A binder at this site had to cover small nonpolar patches on two helices while accommodating acidic side chains and the exposed backbone of an adjoining loop. Burying such polar groups costs energy unless new partners replace the water around them. The target was NGG1p interacting factor NIF3 from an Alphaproteobacteria bacterium, and the binder was a nanobody (VHH). Every structure and binding outcome here was computed, not measured.

Target sequence: MSKWLDSYRVTIFVPLDALEDFILTVSPHIPAFLGTYDHVCWWSENGIEQSRKVKDGVIKRVPCARFECSLPYDEKKVTAFIETAVKPAHPWEEPVIVIQETKNLSPA

Starting nanobody: QVQLQESGGGLVQPGGSLRLSCAASGDIFKFKISGWYRQSPGKQRELVATIIKNGIAEHVYSVKGRFTISRENAKNAWYLQMNSLKPEDTGVYYCHAREPRKPGSWGQGTQVTVSS

Folding the sequences together gives this model.
């Protein structure tokens, strides 16, 4: 019987030219949570991130992947994942990171 | 502008070892992620290993346990220790580094040939 698990969905926008090294570096830190598999993540590669550094005046558009994973409903674990793996591996100093409260369905 | 130079490639027999070095010019504080890629004949360039500024190192499955990436911040350098080499490890090895908001920088490559 499947379980409804409280979770956090983490979404990170990653420039395409950095995607492979980001995934290799970050995915080992995704624990077995939804079943017997760890490293569980997914992404789509058809996105664009637009930004402007305040007072620079230059709009930049960067081809980006939307990278996602689910983590246990534990703010401490999510914080550790972001601060020790995601941010250090991300090519930008201020990456866009979205955290959503979610339910995941996993084996009982 | 960061420039990268590989060294340490060569011809080695199966089961042998090599140590690759990548020397970087320029400002080390700009590198968030450093790594090694390789390109075998007739194939696309593929990631081998990464190391980030805080020392976390990761290796692709095919080399895990045999290869070890390391970083020496004082020398603006990182290394790939390659043990238990196999013929399928043959290829040109490139070092790679990425600065924030910039395209990655590549070395010119060093040939590794594993053959009896």
């Amino acid at each position: 019987m499947s379980k409804w698990l409280d979770s956090y969905r983490v979404t990170i926008f990653v420039p395409l030219d950095a995607l492979e090294d980001f995934i290799l570096t970050v995915s080992p830190h995704i624990p077995a949570f939804l079943g017997t598999y760890d490293h569980v993540c997914w992404w789509s590669e058809n996105g664009i991130e637009q930004s402007r550094k305040v007072k620079d005046g230059v709009i930049k558009r960067v081809p980006c992947a939307r990278f996602e994973c689910s983590l246990p409903y534990d703010e401490k674990k999510v914080t550790a994942f972001i601060e020790t793996a995601v941010k250090p591996a991300h090519p930008w100093e201020e990456p866009v990171i979205v955290i959503q409260e979610t339910k995941n369905l996993s084996p009982a | 502008q960061v420039q990268l130079q590989e060294s340490g490639g060569g011809l080695v027999q199966p089961g042998g070892s090599l140590r690759l070095s990548c020397a970087a010019s320029g400002d080390i504080f700009k590198f968030k992620i450093s790594g090694w890629y390789r390109q075998s004949p007739g194939k696309q360039r593929e990631l081998v290993a990464t190391i980030i500024k805080n020392g976390i190192a990761e290796h692709v499955y095919s080399v895990k346990g045999r290869f070890t990436i390391s970083r020496e911040n004082a020398k603006n350098a990182w290394y790939l220790q390659m043990n238990s080499l196999k013929p399928e490890d043959t290829g040109v090895y490139y070092c790679h580094a990425r600065e924030p908001r910039k395209p990655g920088s590549w070395g010119q490559g060093t040939q590794v040939t594993v053959s009896s």

Numbering runs sequentially along each chain rather than by an antibody scheme. All swaps were in the binder, each made on the best design so far, the incumbent.

## Trial 1: Ile56Ala and Arg101Trp

Ile56 in CDR2 lay against target His29, while Arg101 in CDR3 touched target Trp92 and made a backbone-to-backbone hydrogen bond with Pro91. The pair of swaps was predicted to be a wash.

Trp101 kept both contacts, as a backbone bond needs no particular side chain. Ala56 had no steady partner, and binder Ile52 and Asn54 lost target Thr25 and Thr84, respectively. The starting design remained the incumbent.

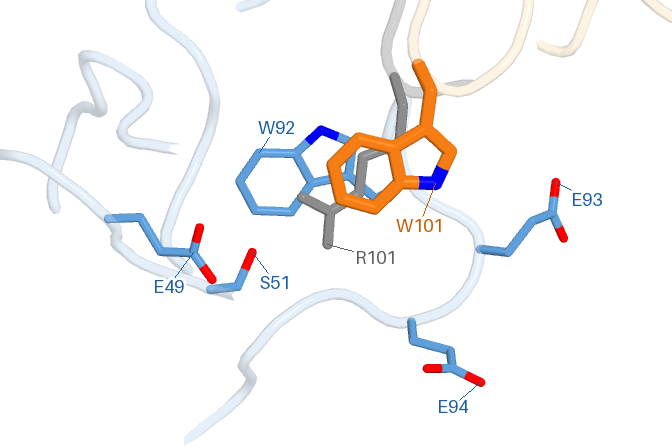
Arg101Trp is shown with the old side chain gray, the new one orange, and target residues including Trp92 and Glu93 blue. Dashes in these pictures mark polar contacts in a single prediction; only those that persist from model to model count as bonds in the text.

## Trial 2: Thr50Phe

Thr50 in CDR2 rested on target Asp21 and Leu24 and hydrogen-bonded to Thr25. With Thr50Phe, predicted binding went down. The variant could not be placed reliably, so its contacts were unknown. Phenylalanine lacks the bonding hydroxyl, and its ring may have crowded the helix.

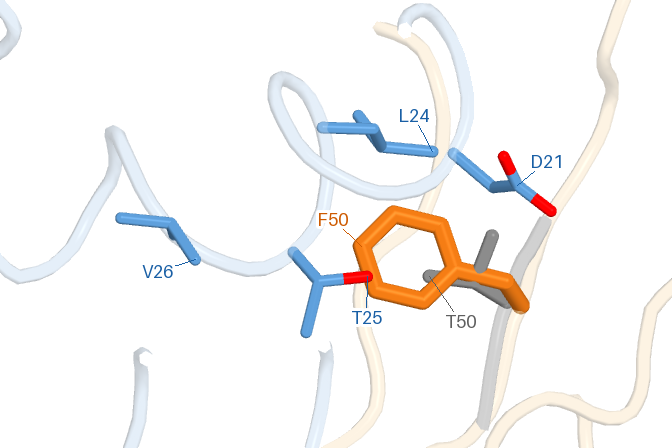
Thr50Phe is overlaid on the earlier pose beside target Asp21, Leu24 and Thr25.

## Trial 3: Pro100Leu

Pro100 in CDR3 sat against target Glu93. The Pro100Leu form was predicted to perform worse than the incumbent. No dependable binding geometry emerged. Proline restricts the backbone, so replacing it may have loosened the loop next to the hydrogen bond at binder position 101.

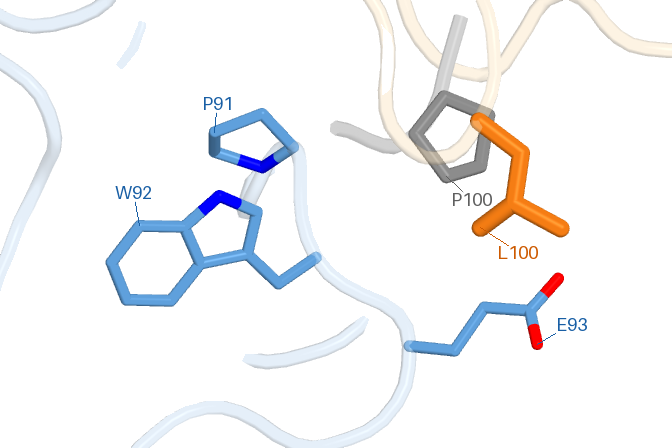
Pro100Leu is overlaid on the earlier pose near target Pro91, Trp92 and Glu93.

## Trial 4: Ile33Asp, Thr50Phe and Arg98Tyr

Ile33 in CDR1 touched target Asp21, as did binder Thr50. Arg98 in CDR3 held target Asp17 through a salt bridge and a bond to its backbone, and also met Ala18 and Pro91. The three swaps likely made a looser binder, according to the prediction.

The complex was too uncertain to yield contacts. Asp33 may have repelled target Asp21, and tyrosine could not keep the salt bridge, but Thr50Phe had already hurt alone, so the blame could not be divided.

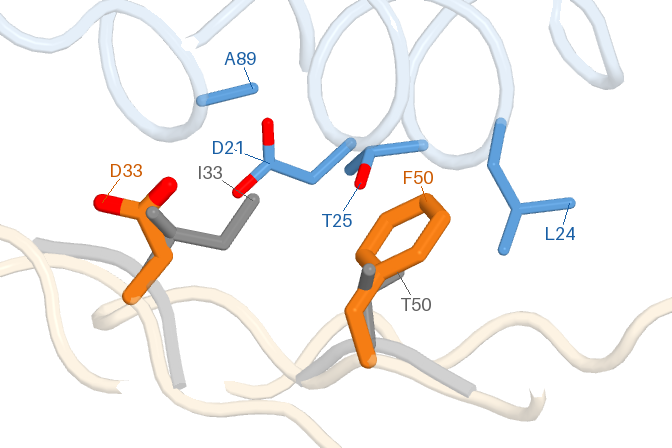
Thr50Phe and Ile33Asp are overlaid on the earlier pose with target Asp21, Leu24, Thr25 and Ala89.

## Trial 5: Ile52Phe

Ile52 in CDR2 spanned both helices, touching target Thr25, Pro88 and Ala89. Our model estimated that Ile52Phe diminished binding. It gave no trustworthy placement, possibly because a rigid ring fitted poorly where the smaller branched chain had sat.

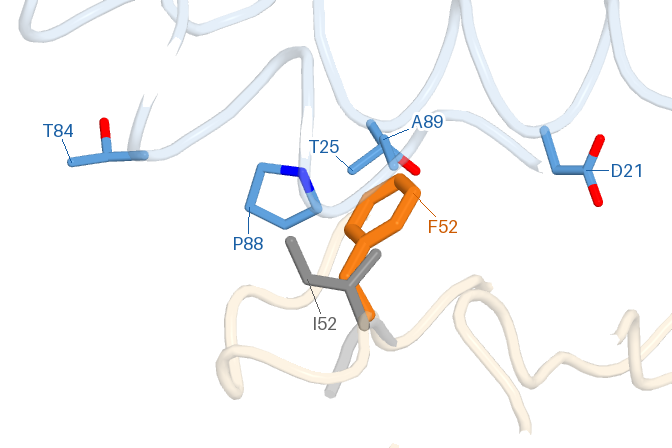
Ile52Phe is overlaid on the earlier pose among target Thr25, Pro88 and Ala89.

## Trial 6: Ile33Leu

This swap moved the branch point of Ile33, which leaned on target Asp21. The Ile33Leu variant was predicted to bind the target better and became the incumbent.

Leu33 still touched Asp21. Binder Lys32 lost its packing against target His90 and Pro91, and binder Arg98 its salt bridge with target Asp17, so the contacts did not explain the gain.

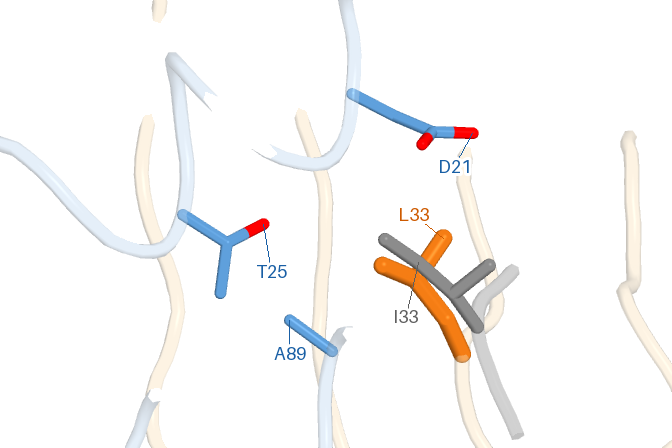
Ile33Leu is shown with target Asp21, Thr25 and Ala89.

## Trial 7: Lys53Arg

Lys53 in CDR2 had no steady partner on the target. Lys53Arg was likely a wash in the computed comparison and was not kept. Arg53 found no partner either, so exchanging one positive group for another presumably mattered little.

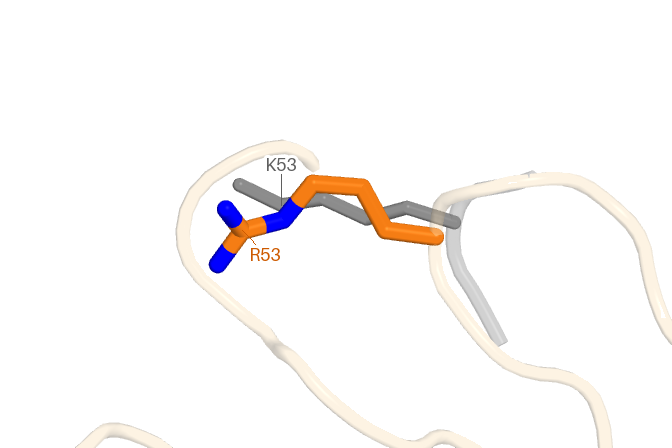
Lys53Arg is shown with no target residue near enough to draw.

## Trial 8: Arg98Val, Glu99Gln and Arg101Lys

Arg98 now formed a salt bridge with target Asp21, bonded to the Asp17 backbone and touched Ala18 and Pro91. Binder Glu99 grazed target Pro91, to which binder Arg101 kept its backbone bond. With these swaps, predicted binding went up sharply, and all three were carried forward.

The nanobody shifted on the target. Val98 met target Ala89, binder Leu33 left target Asp21 and gained Pro88, and framework Tyr37 gained packing with target Leu24 and a hydrogen bond to Thr25. Framework Leu47 released target Asp21 and Leu24. Lys101 retained the backbone bond but lay near the like charge of the target's own Lys53. Removing the long Arg98 may have allowed a better seating, although no variant isolated that swap.

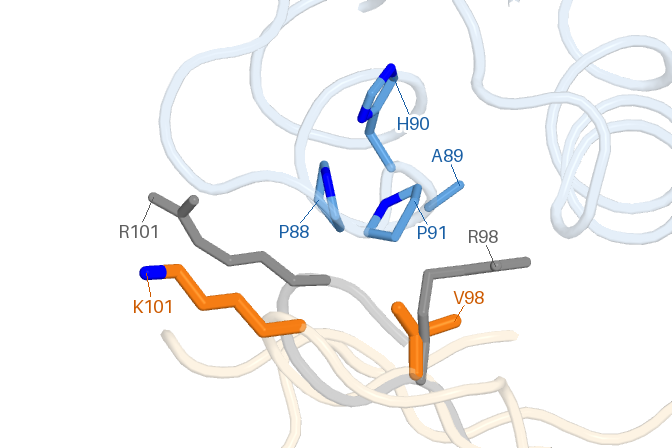
Arg98Val and Arg101Lys are shown by target Pro88 through Pro91, with the old binder overlaid on the new pose.

## Trial 9: Lys53Arg

In the shifted pose, binder Lys53 still lacked a steady contact. The Lys53Arg form was computed to perform on a par with the incumbent and was set aside. Arg53 did form a salt bridge with target Glu93, but the attraction may only have repaid the cost of shedding water and ordering the side chain.

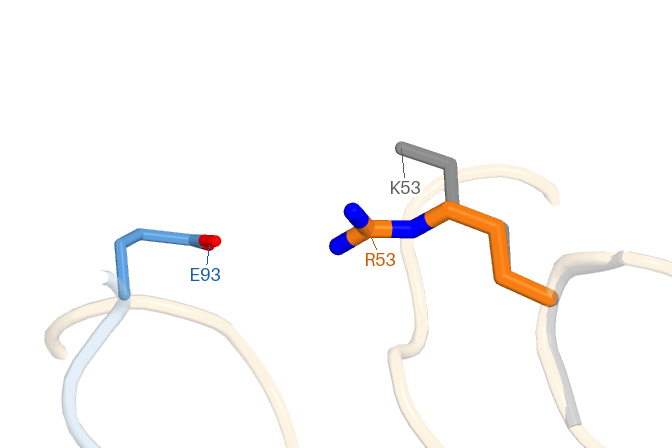
Lys53Arg is shown with target Glu93.

## Trial 10: Thr50Ile

Thr50 by now only brushed target Thr25. Thr50Ile was expected to make the binder neither tighter nor looser, and the incumbent stood. Ile50 settled against Thr25 and binder Ile56 reached target Thr84, but binder Glu58 lost its hydrogen bonds to target His29 and Thr84. The gains and losses plausibly cancelled.

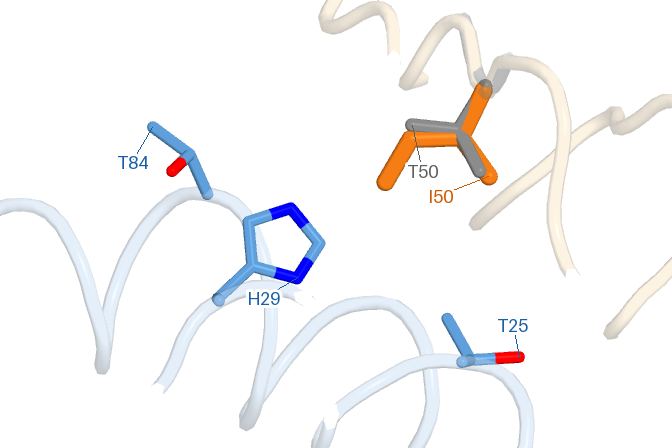
Thr50Ile is shown with target Thr25, His29 and Thr84.

## Trial 11: Thr50Arg and Ile52Lys

Thr50 lay at the edge of target Thr25, and binder Ile52 covered target Thr84 and Pro88. Our model estimated that these swaps greatly diminished binding. No reliable complex was obtained. Long, charged side chains probably suited this uncharged patch poorly, though their separate effects were unknown.

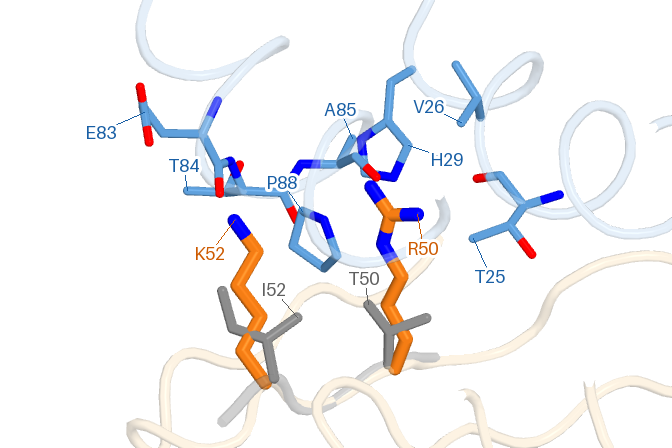
Thr50Arg and Ile52Lys are overlaid on the earlier pose near target Thr25, Thr84 and Pro88.

## Trial 12: Leu33Trp

Leu33 nestled against target Pro88 and Ala89. The Leu33Trp variant was predicted to bind far worse. Its placement was uncertain, but the indole was probably too large for the space that leucine had filled.

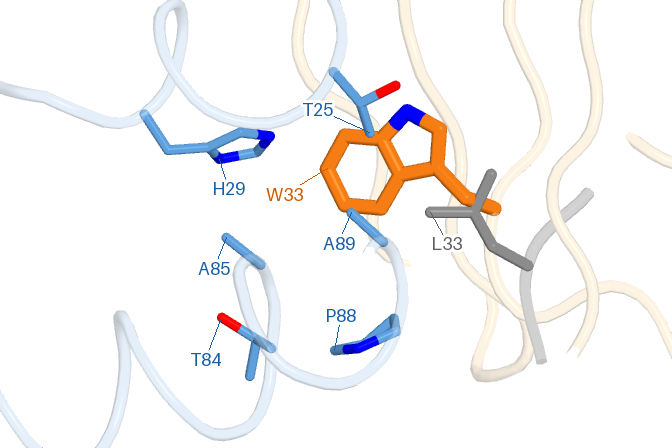
Leu33Trp is shown with target Thr25, Thr84, Pro88 and Ala89.

## Trial 13: Glu58Gln and Lys101Asp

Glu58 in CDR2 rested on target His29 and hydrogen-bonded to it and to Thr84. Binder Lys101 bonded to the target's Pro91 backbone, close to target Lys53. By the prediction, the two swaps were likely an improvement, and both entered the incumbent.

Gln58 kept the His29 packing and the Thr84 bond, while Asp101 kept the backbone bond without the like-charge pairing. Relief of that repulsion was a plausible cause, but Gln58 may also have contributed.

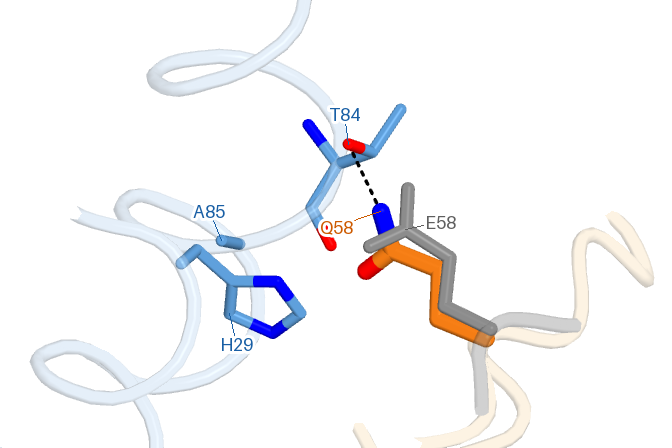
Glu58Gln is shown with target His29, Thr84 and Ala85.

## Trial 14: Val98Phe and Gln99Ser

Val98 touched target Ala89, and binder Gln99 skimmed target Pro91. With both swaps, modelled binding fell steeply.

Phe98 reached target Asp21 and Thr25 as well as Ala89, but Ser99 had no steady contact and binder Pro100 lost target Glu93. Despite touching more of the target, the ring may have wedged CDR3 out of position, though an effect of the serine could not be excluded.

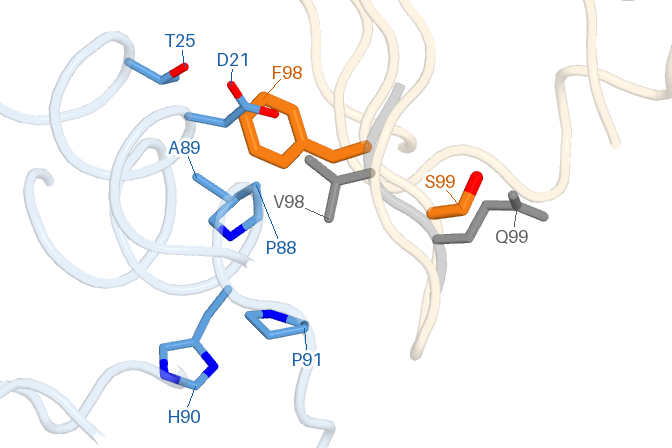
Val98Phe and Gln99Ser are shown with target Asp21, Thr25, Ala89 and Pro91.

## Trial 15: Lys102Gln

Lys102 in CDR3 made only glancing contact with target Pro91. The Lys102Gln form was predicted to match the incumbent and was not adopted. Gln102 was equally peripheral, which suggested that the charge contributed little there.

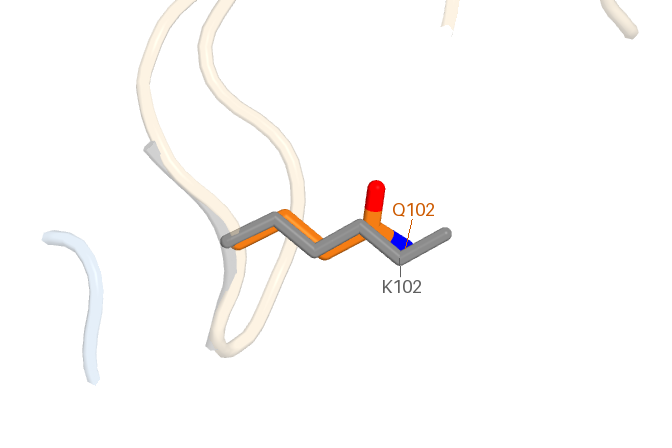
Lys102Gln is shown without target residues, none being close enough to draw.

## Trial 16: Leu33Glu

This swap put an acid in place of Leu33, the partner of target Pro88 and Ala89. Leu33Glu was predicted to make a far looser binder.

Glu33 kept Pro88 alone. Binder Lys32, Ile52 and Pro100 lost packing with target Pro88, Thr84 and Glu93, respectively, although binder His96 gained a hydrogen bond to target Asp21. Pressing a carboxylate against a nonpolar patch was the likely cost.

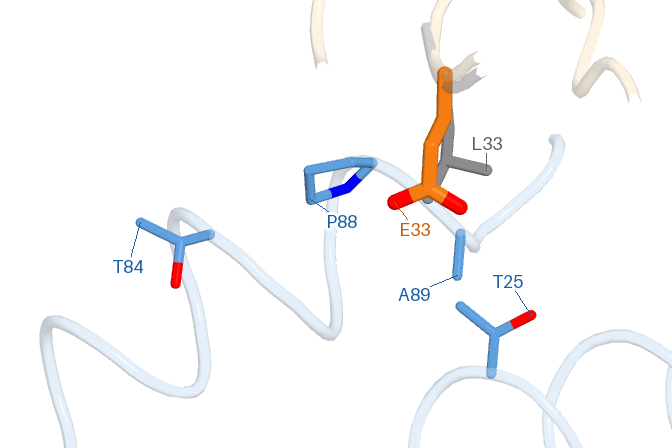
Leu33Glu is shown with target Thr25, Thr84, Pro88 and Ala89.

## Trial 17: Gln99Met, Pro100Ile and Asp101Tyr

In CDR3, Gln99 grazed target Pro91, Pro100 met target Glu93, and Asp101 held the backbone bond to Pro91. Our model estimated that the swaps diminished binding.

Met99 stayed marginal. Ile100 and Tyr101 each touched target Trp92 and Glu93, and Tyr101 added a bond to the Glu93 backbone while keeping the one to Pro91. Binder Ile52 lost target Thr84. The added contacts did not explain the decline; losing proline's rigidity may have mattered, as suggested by trial 3.

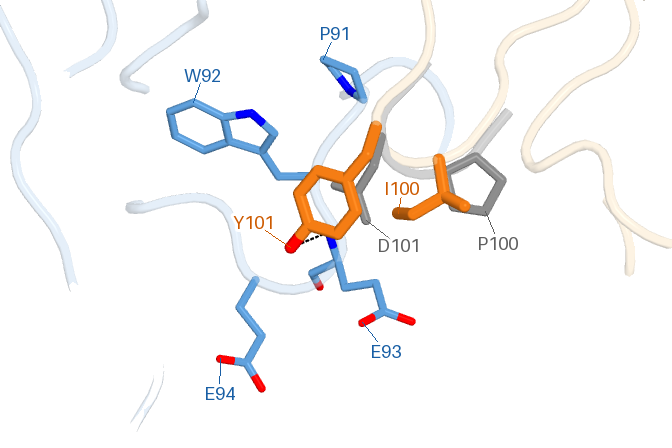
Asp101Tyr and Pro100Ile are shown with target Pro91 through Glu94.

## Final design and target preferences

The best design came from trial 13 and was predicted to bind far better than the start, with a confidently modelled interface. It carried Ile33Leu, Glu58Gln, Arg98Val, Glu99Gln and Arg101Asp.

Final nanobody: QVQLQESGGGLVQPGGSLRLSCAASGDIFKFKLSGWYRQSPGKQRELVATIIKNGIAQHVYSVKGRFTISRENAKNAWYLQMNSLKPEDTGVYYCHAVQPDKPGSWGQGTQVTVSS

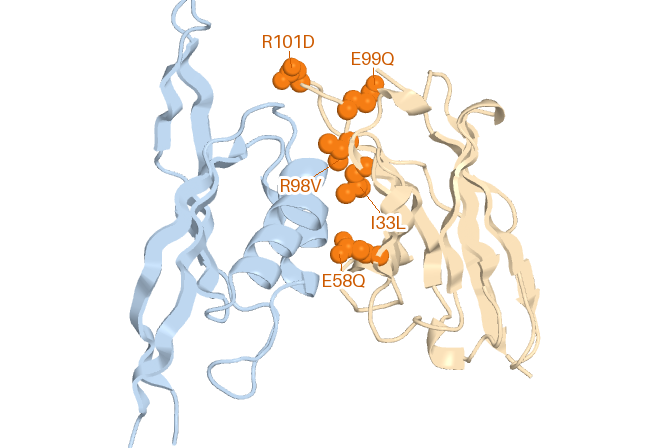
The final complex is shown with the target pale blue, the binder pale orange, and side chains that differ from the start as orange spheres.

The predictions favored a core of medium or small aliphatic side chains, with binder Leu33, Ile52 and Val98 covering target Thr84, Pro88 and Ala89. Polar anchors surrounded it: binder Lys32 bonded to the backbone of target Lys87, His90 and Trp92, and binder Gln58 to target Thr84. Framework Tyr37 and Trp106 bonded to target Thr25 and Asp21, with binder Leu47 and His96 packing along that helix; like Lys32, these four were never varied.

Along the target loop, the predictions favored proline at binder position 100 and a backbone bond from position 101, possibly best without a positive side chain. Binder position 50 accepted threonine or isoleucine, and the swaps at 53 and 102 changed little. They disfavored designs with aromatic rings at 33, 50, 52 or 98, charges at 33, 50 or 52, or a replacement for Pro100, although several of these were tested only in combination.